# Side-chain swaps in a minibinder against a bacterial ASCH domain protein

A phenylalanine on one of the target's helices was the landmark of this site, its aromatic ring set among methionine, leucine and valine side chains. The target was a bacterial ASCH domain-containing protein, possibly a single domain of it, and the binder was a helical minibinder of 68 residues. All structures and binding outcomes described here were computed, not measured.

Target sequence: MAEMKRLIFGEGLMFPTLTGEKQITLRKYRAGSHDFVKGEVIRGEFKDGLNVLLQITADTEKKPFNELTDAEAQADGFNNAEDAFNGLKDYYPDLQKTDLLATIRYEIVKVDGTHAVSINEYAQ

Starting binder: SNRARRERVLELIRELLRIPDPGSERAHSTIIEAYNVLLDLVRSGDARARREARRLAAQLEAAIEARQ

Co-folded model of the target and the binder:
Amino acid sequence: MAEMKRLIFGEGLMFPTLTGEKQITLRKYRAGSHDFVKGEVIRGEFKDGLNVLLQITADTEKKPFNELTDAEAQADGFNNAEDAFNGLKDYYPDLQKTDLLATIRYEIVKVDGTHAVSINEYAQ
Amino acid sequence: SNRARRERVLELIRELLRIPDPGSERAHSTIIEAYNVLLDLVRSGDARARREARRLAAQLEAAIEARQ
Repeated sequence: MAEMKRLIFGEGLMFPTLTGEKQITLRKYRAGSHDFVKGEVIRGEFKDGLNVLLQITADTEKKPFNELTDAEAQADGFNNAEDAFNGLKDYYPDLQKTDLLATIRYEIVKVDGTHAVSINEYAQ
Repeated sequence: SNRARRERVLELIRELLRIPDPGSERAHSTIIEAYNVLLDLVRSGDARARREARRLAAQLEAAIEARQ
């Protein structure tokens, strides 16, 4: 049986998530991945070693990247949809505007703790 | 109150700086508590409180880094 679902965040994203400025994340959709349901609680894991509980606020939306709005891109911290495409292309070099984009919406419930290991991972 | 929350975060930052082992469970717990107080501050719904939470988070992060 699967434990709580996880969502892994890149470097530097913990503080915007904590402050509520970042309540959306954009991922290239892969079948069987990133399918969250409104209301479920998942574990957000940050590279700085913090773990949070996130409550999903909408079912994962799946649509071609070219249907992404500037408002959605801005909610993930980009200047506009074109900036989001270019930013995501750093992670997905073969990204096309027709690829499906998963839009995942959430809000923080609490800081859940850190890894059982040392604060040194925390400060990396 | 938001004043009390701000003062608590600052107290926790000072406590963190006095903990000898940055990898200890005590340092760990202090950081977690500080972030949860910051979350409470953000949840007050006040735009000023949100900006203050960001500034305090930067101070907390700086304290964590200073102990490396």

At the start, binder helix 2 placed Y35 against the target's M14, F15, L18, L50 and V111, while its N36 and R43 hydrogen-bonded to the backbone of a target strand. Helix 3 set A57 and E61 against target F15 and paired R54 with target E21.

Each variant was built on the baseline, meaning the best design so far, and compared with it. All swaps refer to binder residues.

## Y35V + L39M

The helix 2 pair Y35V + L39M was computed to be unfavorable. Y35 had covered the target's hydrophobic patch, and L39 had touched target L18, I108 and K110, but the variant could not be placed with confidence. Valine may have been too short for the patch, although either swap could have been responsible.

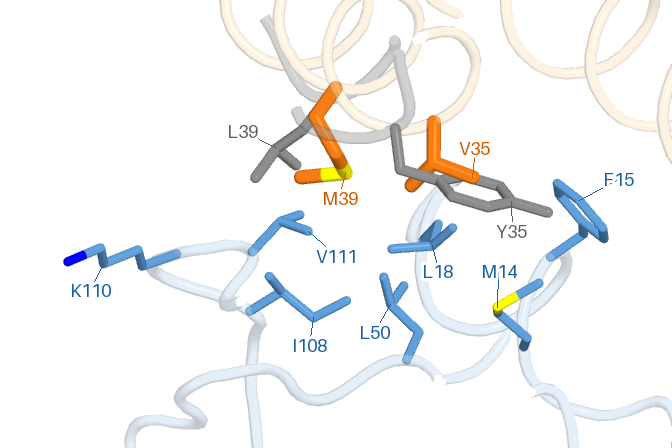
Y35V + L39M with target F15, L18, I108 and V111; old side chains are gray, new ones orange and target residues blue. Here and below, any dashes link polar atoms that lie close in one sampled model; a bond that most other predictions lack is treated as absent in the text.

## I31V

I31V, on helix 2, was computed to be neutral, and the baseline stayed. Isoleucine had rested against target I119, whereas valine, one carbon smaller, only grazed target L50. The I119 contact therefore seemed to contribute little.

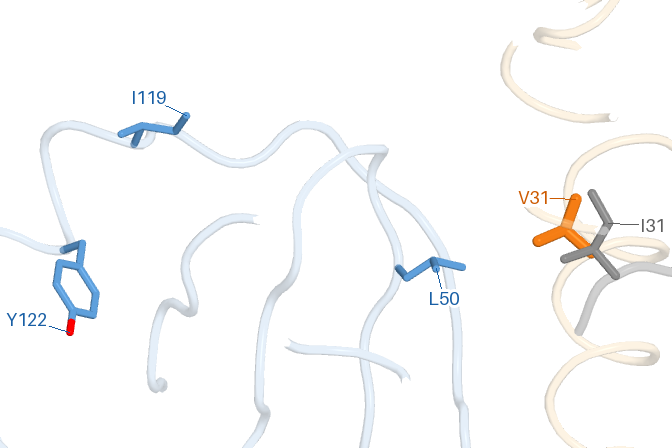
I31V beside target L50, I119 and Y122.

## L39R

The computed effect of L39R was unfavorable. Leucine had sat against target L18, I108 and K110; with arginine, no reliable binding arrangement emerged. A long, positive side chain was plausibly a poor match for two hydrophobic residues and a lysine of like charge.

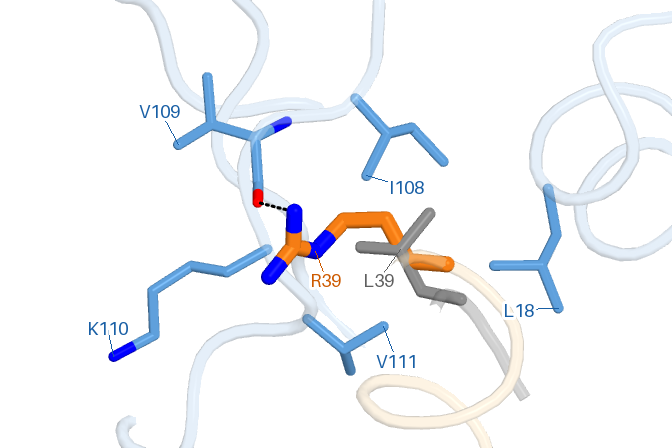
L39R with target L18 and the strand from I108 to V111.

## A57M

On helix 3, A57M made no appreciable computed difference and was not kept. Alanine had touched target F15, and methionine reached target L18 as well. There was evidently room for a longer side chain, but more contact did not mean stronger predicted binding.

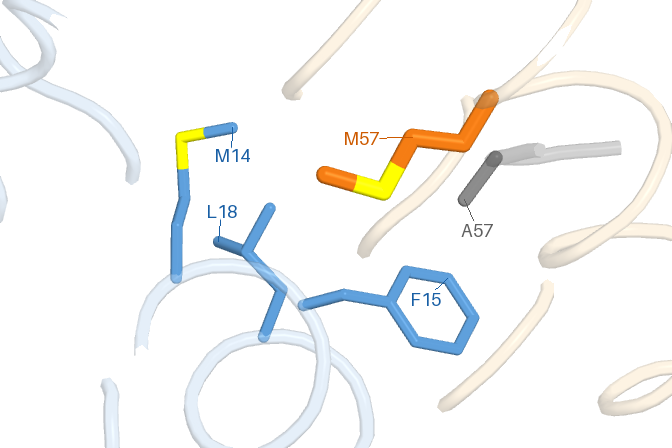
A57M near target M14, F15 and L18.

## Y35H

Y35H was computed to be neutral, so tyrosine remained. The smaller, more polar histidine ring retained target M14, L18, L50 and V111 but lost F15. Binder H28 also lost its hydrogen bond and packing with target T114. The contacts did not explain why these losses were tolerated.

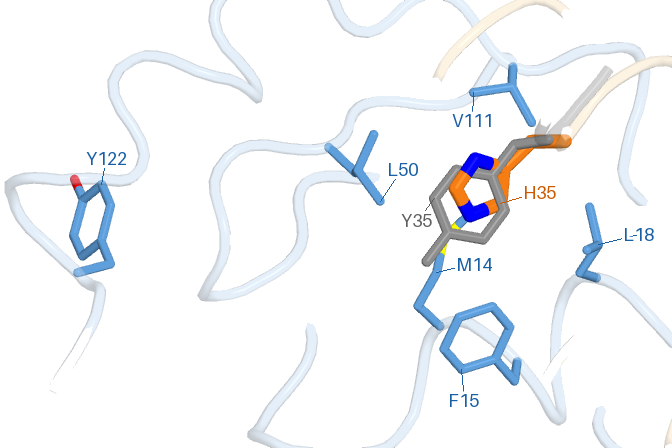
Y35H among target M14, F15, L18, L50 and V111.

## N36Y + L38F

Together, N36Y + L38F on helix 2 were computed to be unfavorable. N36 had hydrogen-bonded to the backbone of target V111, and L38 had just brushed target L18. The variant's position on the target was uncertain, leaving its contacts unknown. Loss of the asparagine's hydrogen bond was one possible cause, and crowding by either new ring was another.

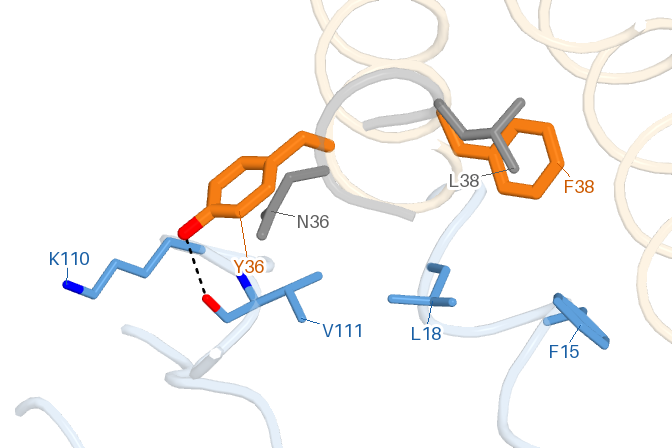
N36Y + L38F with target F15, L18, K110 and V111.

## Y35M

Y35M was computed to be favorable and entered the baseline. Methionine met the same target residues as tyrosine: M14, F15, L18, L50 and V111. The binder shifted, however, bringing its L39 against target V109 and its R54 against target T19 and E21, while R43 gave up a hydrogen bond to the V109 backbone. A flexible, nonpolar chain may have conformed to the patch better than either ring, while keeping the reach that valine lacked.

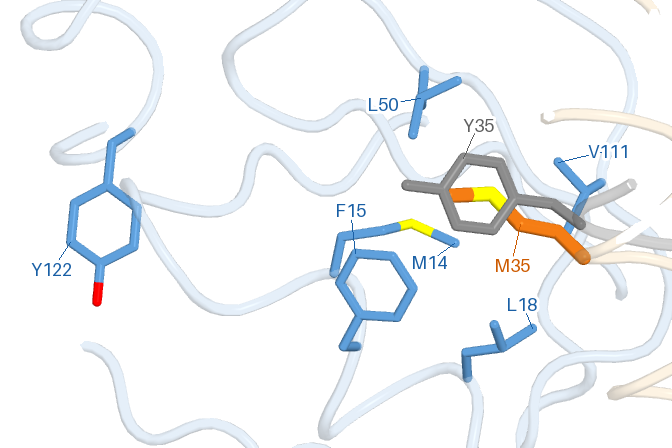
Y35M among target M14, F15, L18, L50 and V111.

## L38R + V42H

For L38R + V42H, both on helix 2, the computed outcome was strongly unfavorable. In the baseline, L38 lay against target L18 and V42 against target T19; the variant gave no trustworthy complex. Larger, more polar side chains probably fitted poorly against this target helix, though the two effects could not be separated.

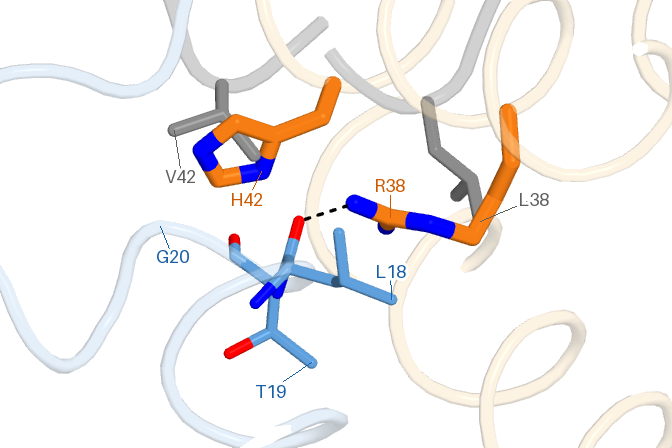
L38R + V42H beside target L18, T19 and G20.

## L38D + A57L

The variant L38D + A57L was computed to be unfavorable. Aspartate lost leucine's contact with target L18 and found no lasting replacement. L57 touched target L18 in addition to F15, but binder L60 came away from F15. Since methionine at 57 had been tolerated on an earlier baseline, the short, charged residue at 38 was the likelier cause, although it was not tested alone.

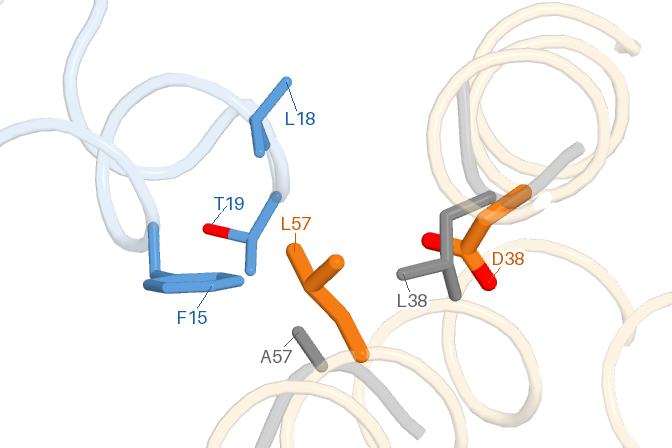
L38D + A57L with target F15, L18 and T19.

## R54E

The charge reversal R54E, on helix 3, was computed to be unfavorable. Arginine had touched target T19 and formed a salt bridge with target E21, while glutamate kept only the T19 contact. An attraction to E21 had probably become a repulsion.

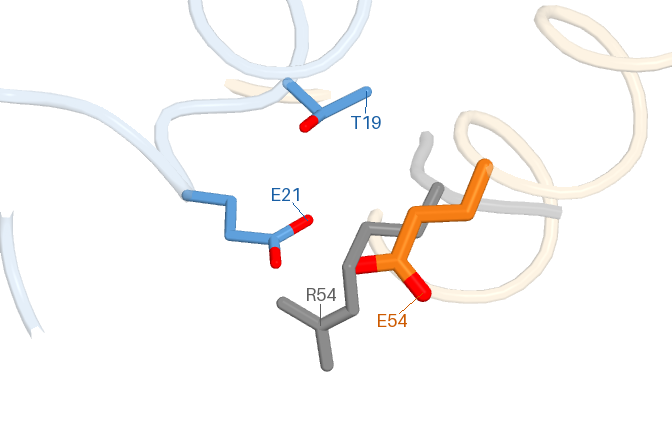
R54E near target T19 and E21.

## L39F + E61D

L39F + E61D had a strongly unfavorable computed effect. L39 had lain along target I108, V109 and K110, and E61 against target F15, but neither replacement could be located reliably. Phenylalanine may have been too bulky beside the strand, or aspartate too short to reach F15.

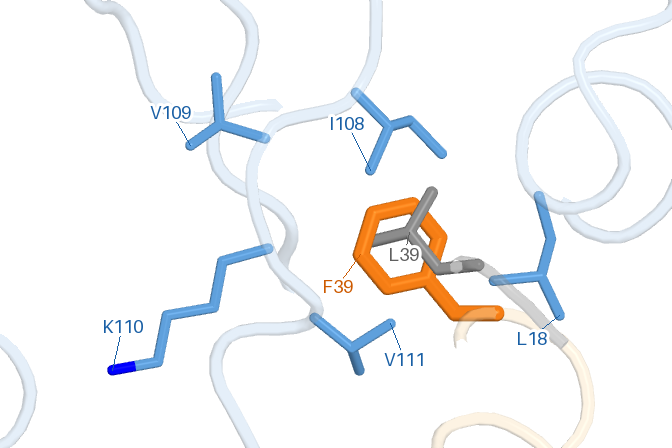
L39F with target L18 and the strand from I108 to V111.

## L38I

Computed to be favorable, L38I was carried forward. Both leucine and isoleucine rested on target L18, so the contacts did not account for the gain. Isoleucine branches closer to the backbone and may have offered a better shape with the same size and hydrophobic character.

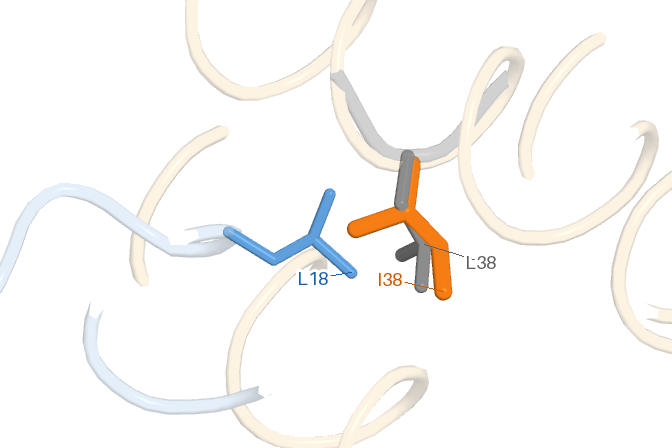
L38I beside target L18.

## A57G

A57G was computed to be unfavorable. Alanine's methyl group had pressed against target F15, which glycine scarcely reached. The cost on this baseline may have come from that lost packing, or from glycine's tendency to loosen a helix.

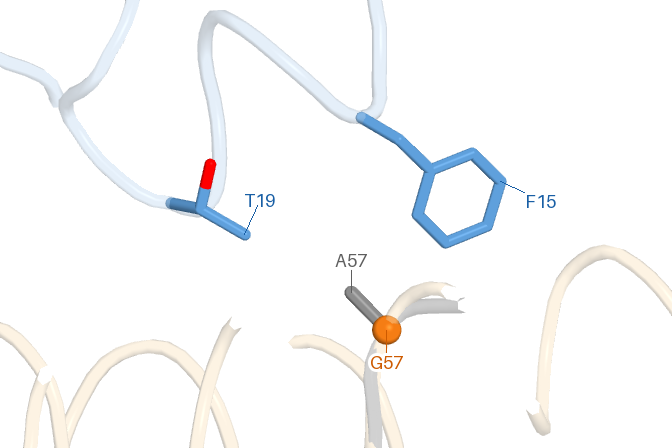
A57G near target F15 and T19.

## I31T + L39A

The pair I31T + L39A was computed to be favorable, and both swaps joined the baseline. Position 31 had no persistent target contact before or after. A39 kept target I108 but let go of V109 and K110, and binder V42 now reached I108 too. The gain came despite the loss of binder R54's salt bridge with target E21 and binder L60's contact with target F15.

A small residue at 39 may have let helix 2 settle against the strand, consistent with the poorer variants carrying methionine, arginine or phenylalanine there. Still, neither swap was isolated, and I31T could have contributed.

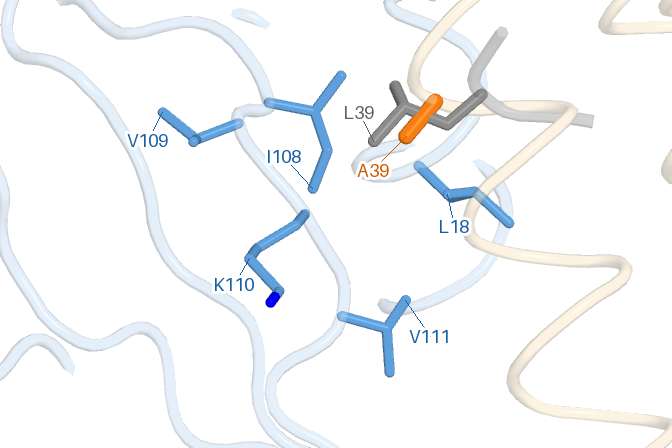
L39A with target L18, I108, V109 and K110.

## I32V + A57G

The computed result of I32V + A57G was favorable, and both were kept. On helix 2, I32 had leaned on target L50 and G113, whereas valine only skimmed those residues and V111. Alanine at 57 was by now in marginal contact with target F15 and T19, and so was glycine. Elsewhere, binder I38 gained target T19, and binder L60 and I64 closed onto F15.

Trimming side chains may have allowed their neighbors a closer approach. A57G alone had been unfavorable when alanine had a firmer contact to lose, so either its cost had faded on this baseline or I32V outweighed it.

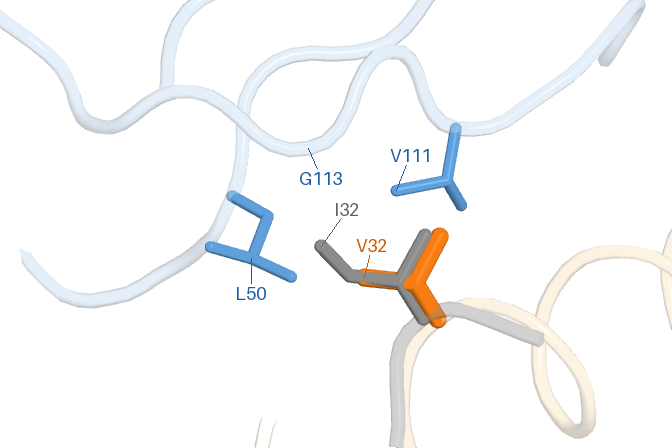
I32V beside target L50, V111 and G113.

## N36W + E61V

N36W + E61V was computed to be strongly unfavorable. The baseline had N36 hydrogen-bonded to the target V111 backbone and E61 against target F15, and the variant could not be positioned with any certainty. Tryptophan was unlikely to reproduce the small amide's geometry, and valine is shorter than glutamate and less suited to a helix. Either could have mattered, as these positions were only ever changed alongside another swap.

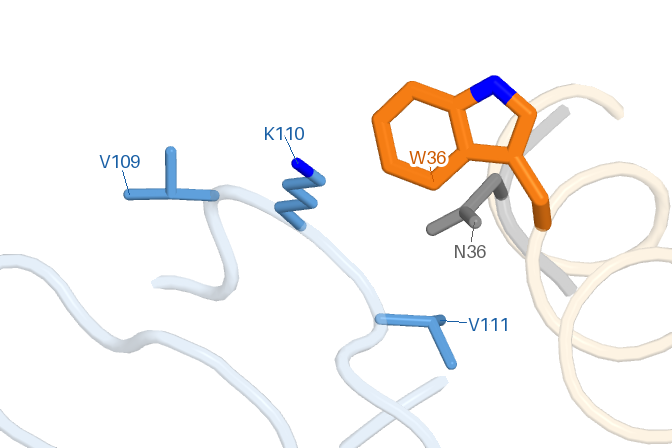
N36W with target V109, K110 and V111.

## V32L

V32L was computed to be unfavorable, and valine stayed. Leucine made fuller contact with target V111 and G113, but lost valine's light touch on target L50. The larger side chain may have held the helix away from the surface, which would also fit the gain when isoleucine was shortened as part of a pair.

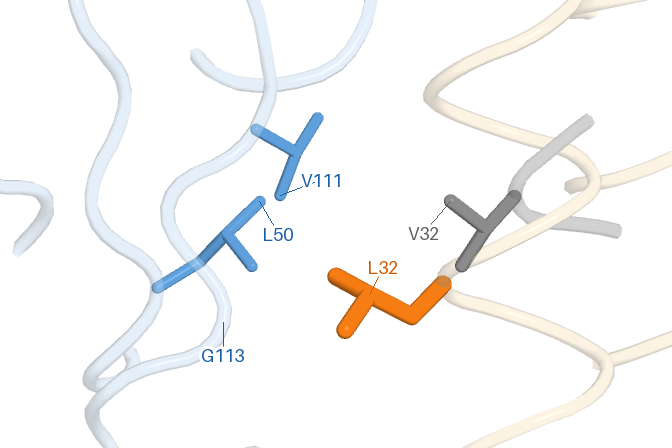
V32L beside target L50, V111 and G113.

## The final design: I31T + I32V + Y35M + L38I + L39A + A57G

The best design carried these six swaps. It was computed to be far more favorable than the starting binder, and its interface was predicted with confidence.

Final binder: SNRARRERVLELIRELLRIPDPGSERAHSTTVEAMNVIADLVRSGDARARREARRLGAQLEAAIEARQ

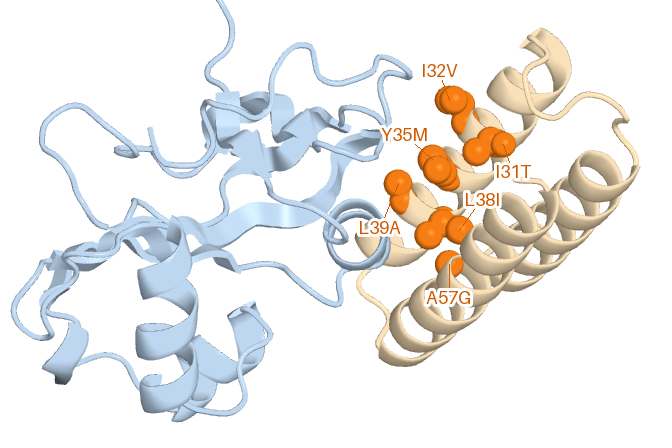
The final complex, with the target in pale blue, the binder in pale orange and the side chains that differ from the start as orange spheres.

## What this target wanted from a binder

The predictions favored nonpolar side chains shaped to the patch around target F15 and L18. Methionine at binder position 35 spanned that patch, isoleucine at 38 met target L18 and T19, and V42 bridged target T19 and I108. From helix 3, binder L60, E61 and I64 gathered on F15. Small residues accompanied them in the best design, namely valine at 32, alanine at 39 and glycine at 57, although each arrived in a paired swap and glycine was unfavorable when tried alone.

Around this core, the favored model kept binder N36 hydrogen-bonded to the target V111 backbone and binder R43 against target I108 and V109. Binder H28 hydrogen-bonded to the target G113 backbone, and binder R50 formed a salt bridge with target E107; positions 28, 43 and 50 were never varied. Near target E21, arginine was preferred to glutamate at 54.

The predictions argued against arginine at 39, a negative charge at 54 and leucine at 32. Less directly, through paired swaps, they also disfavored aromatic rings at 36, 38, 39 or 42, a charge at 38, valine at 35 and shorter side chains at 61. Overall, they appeared to reward a close fit more than added bulk.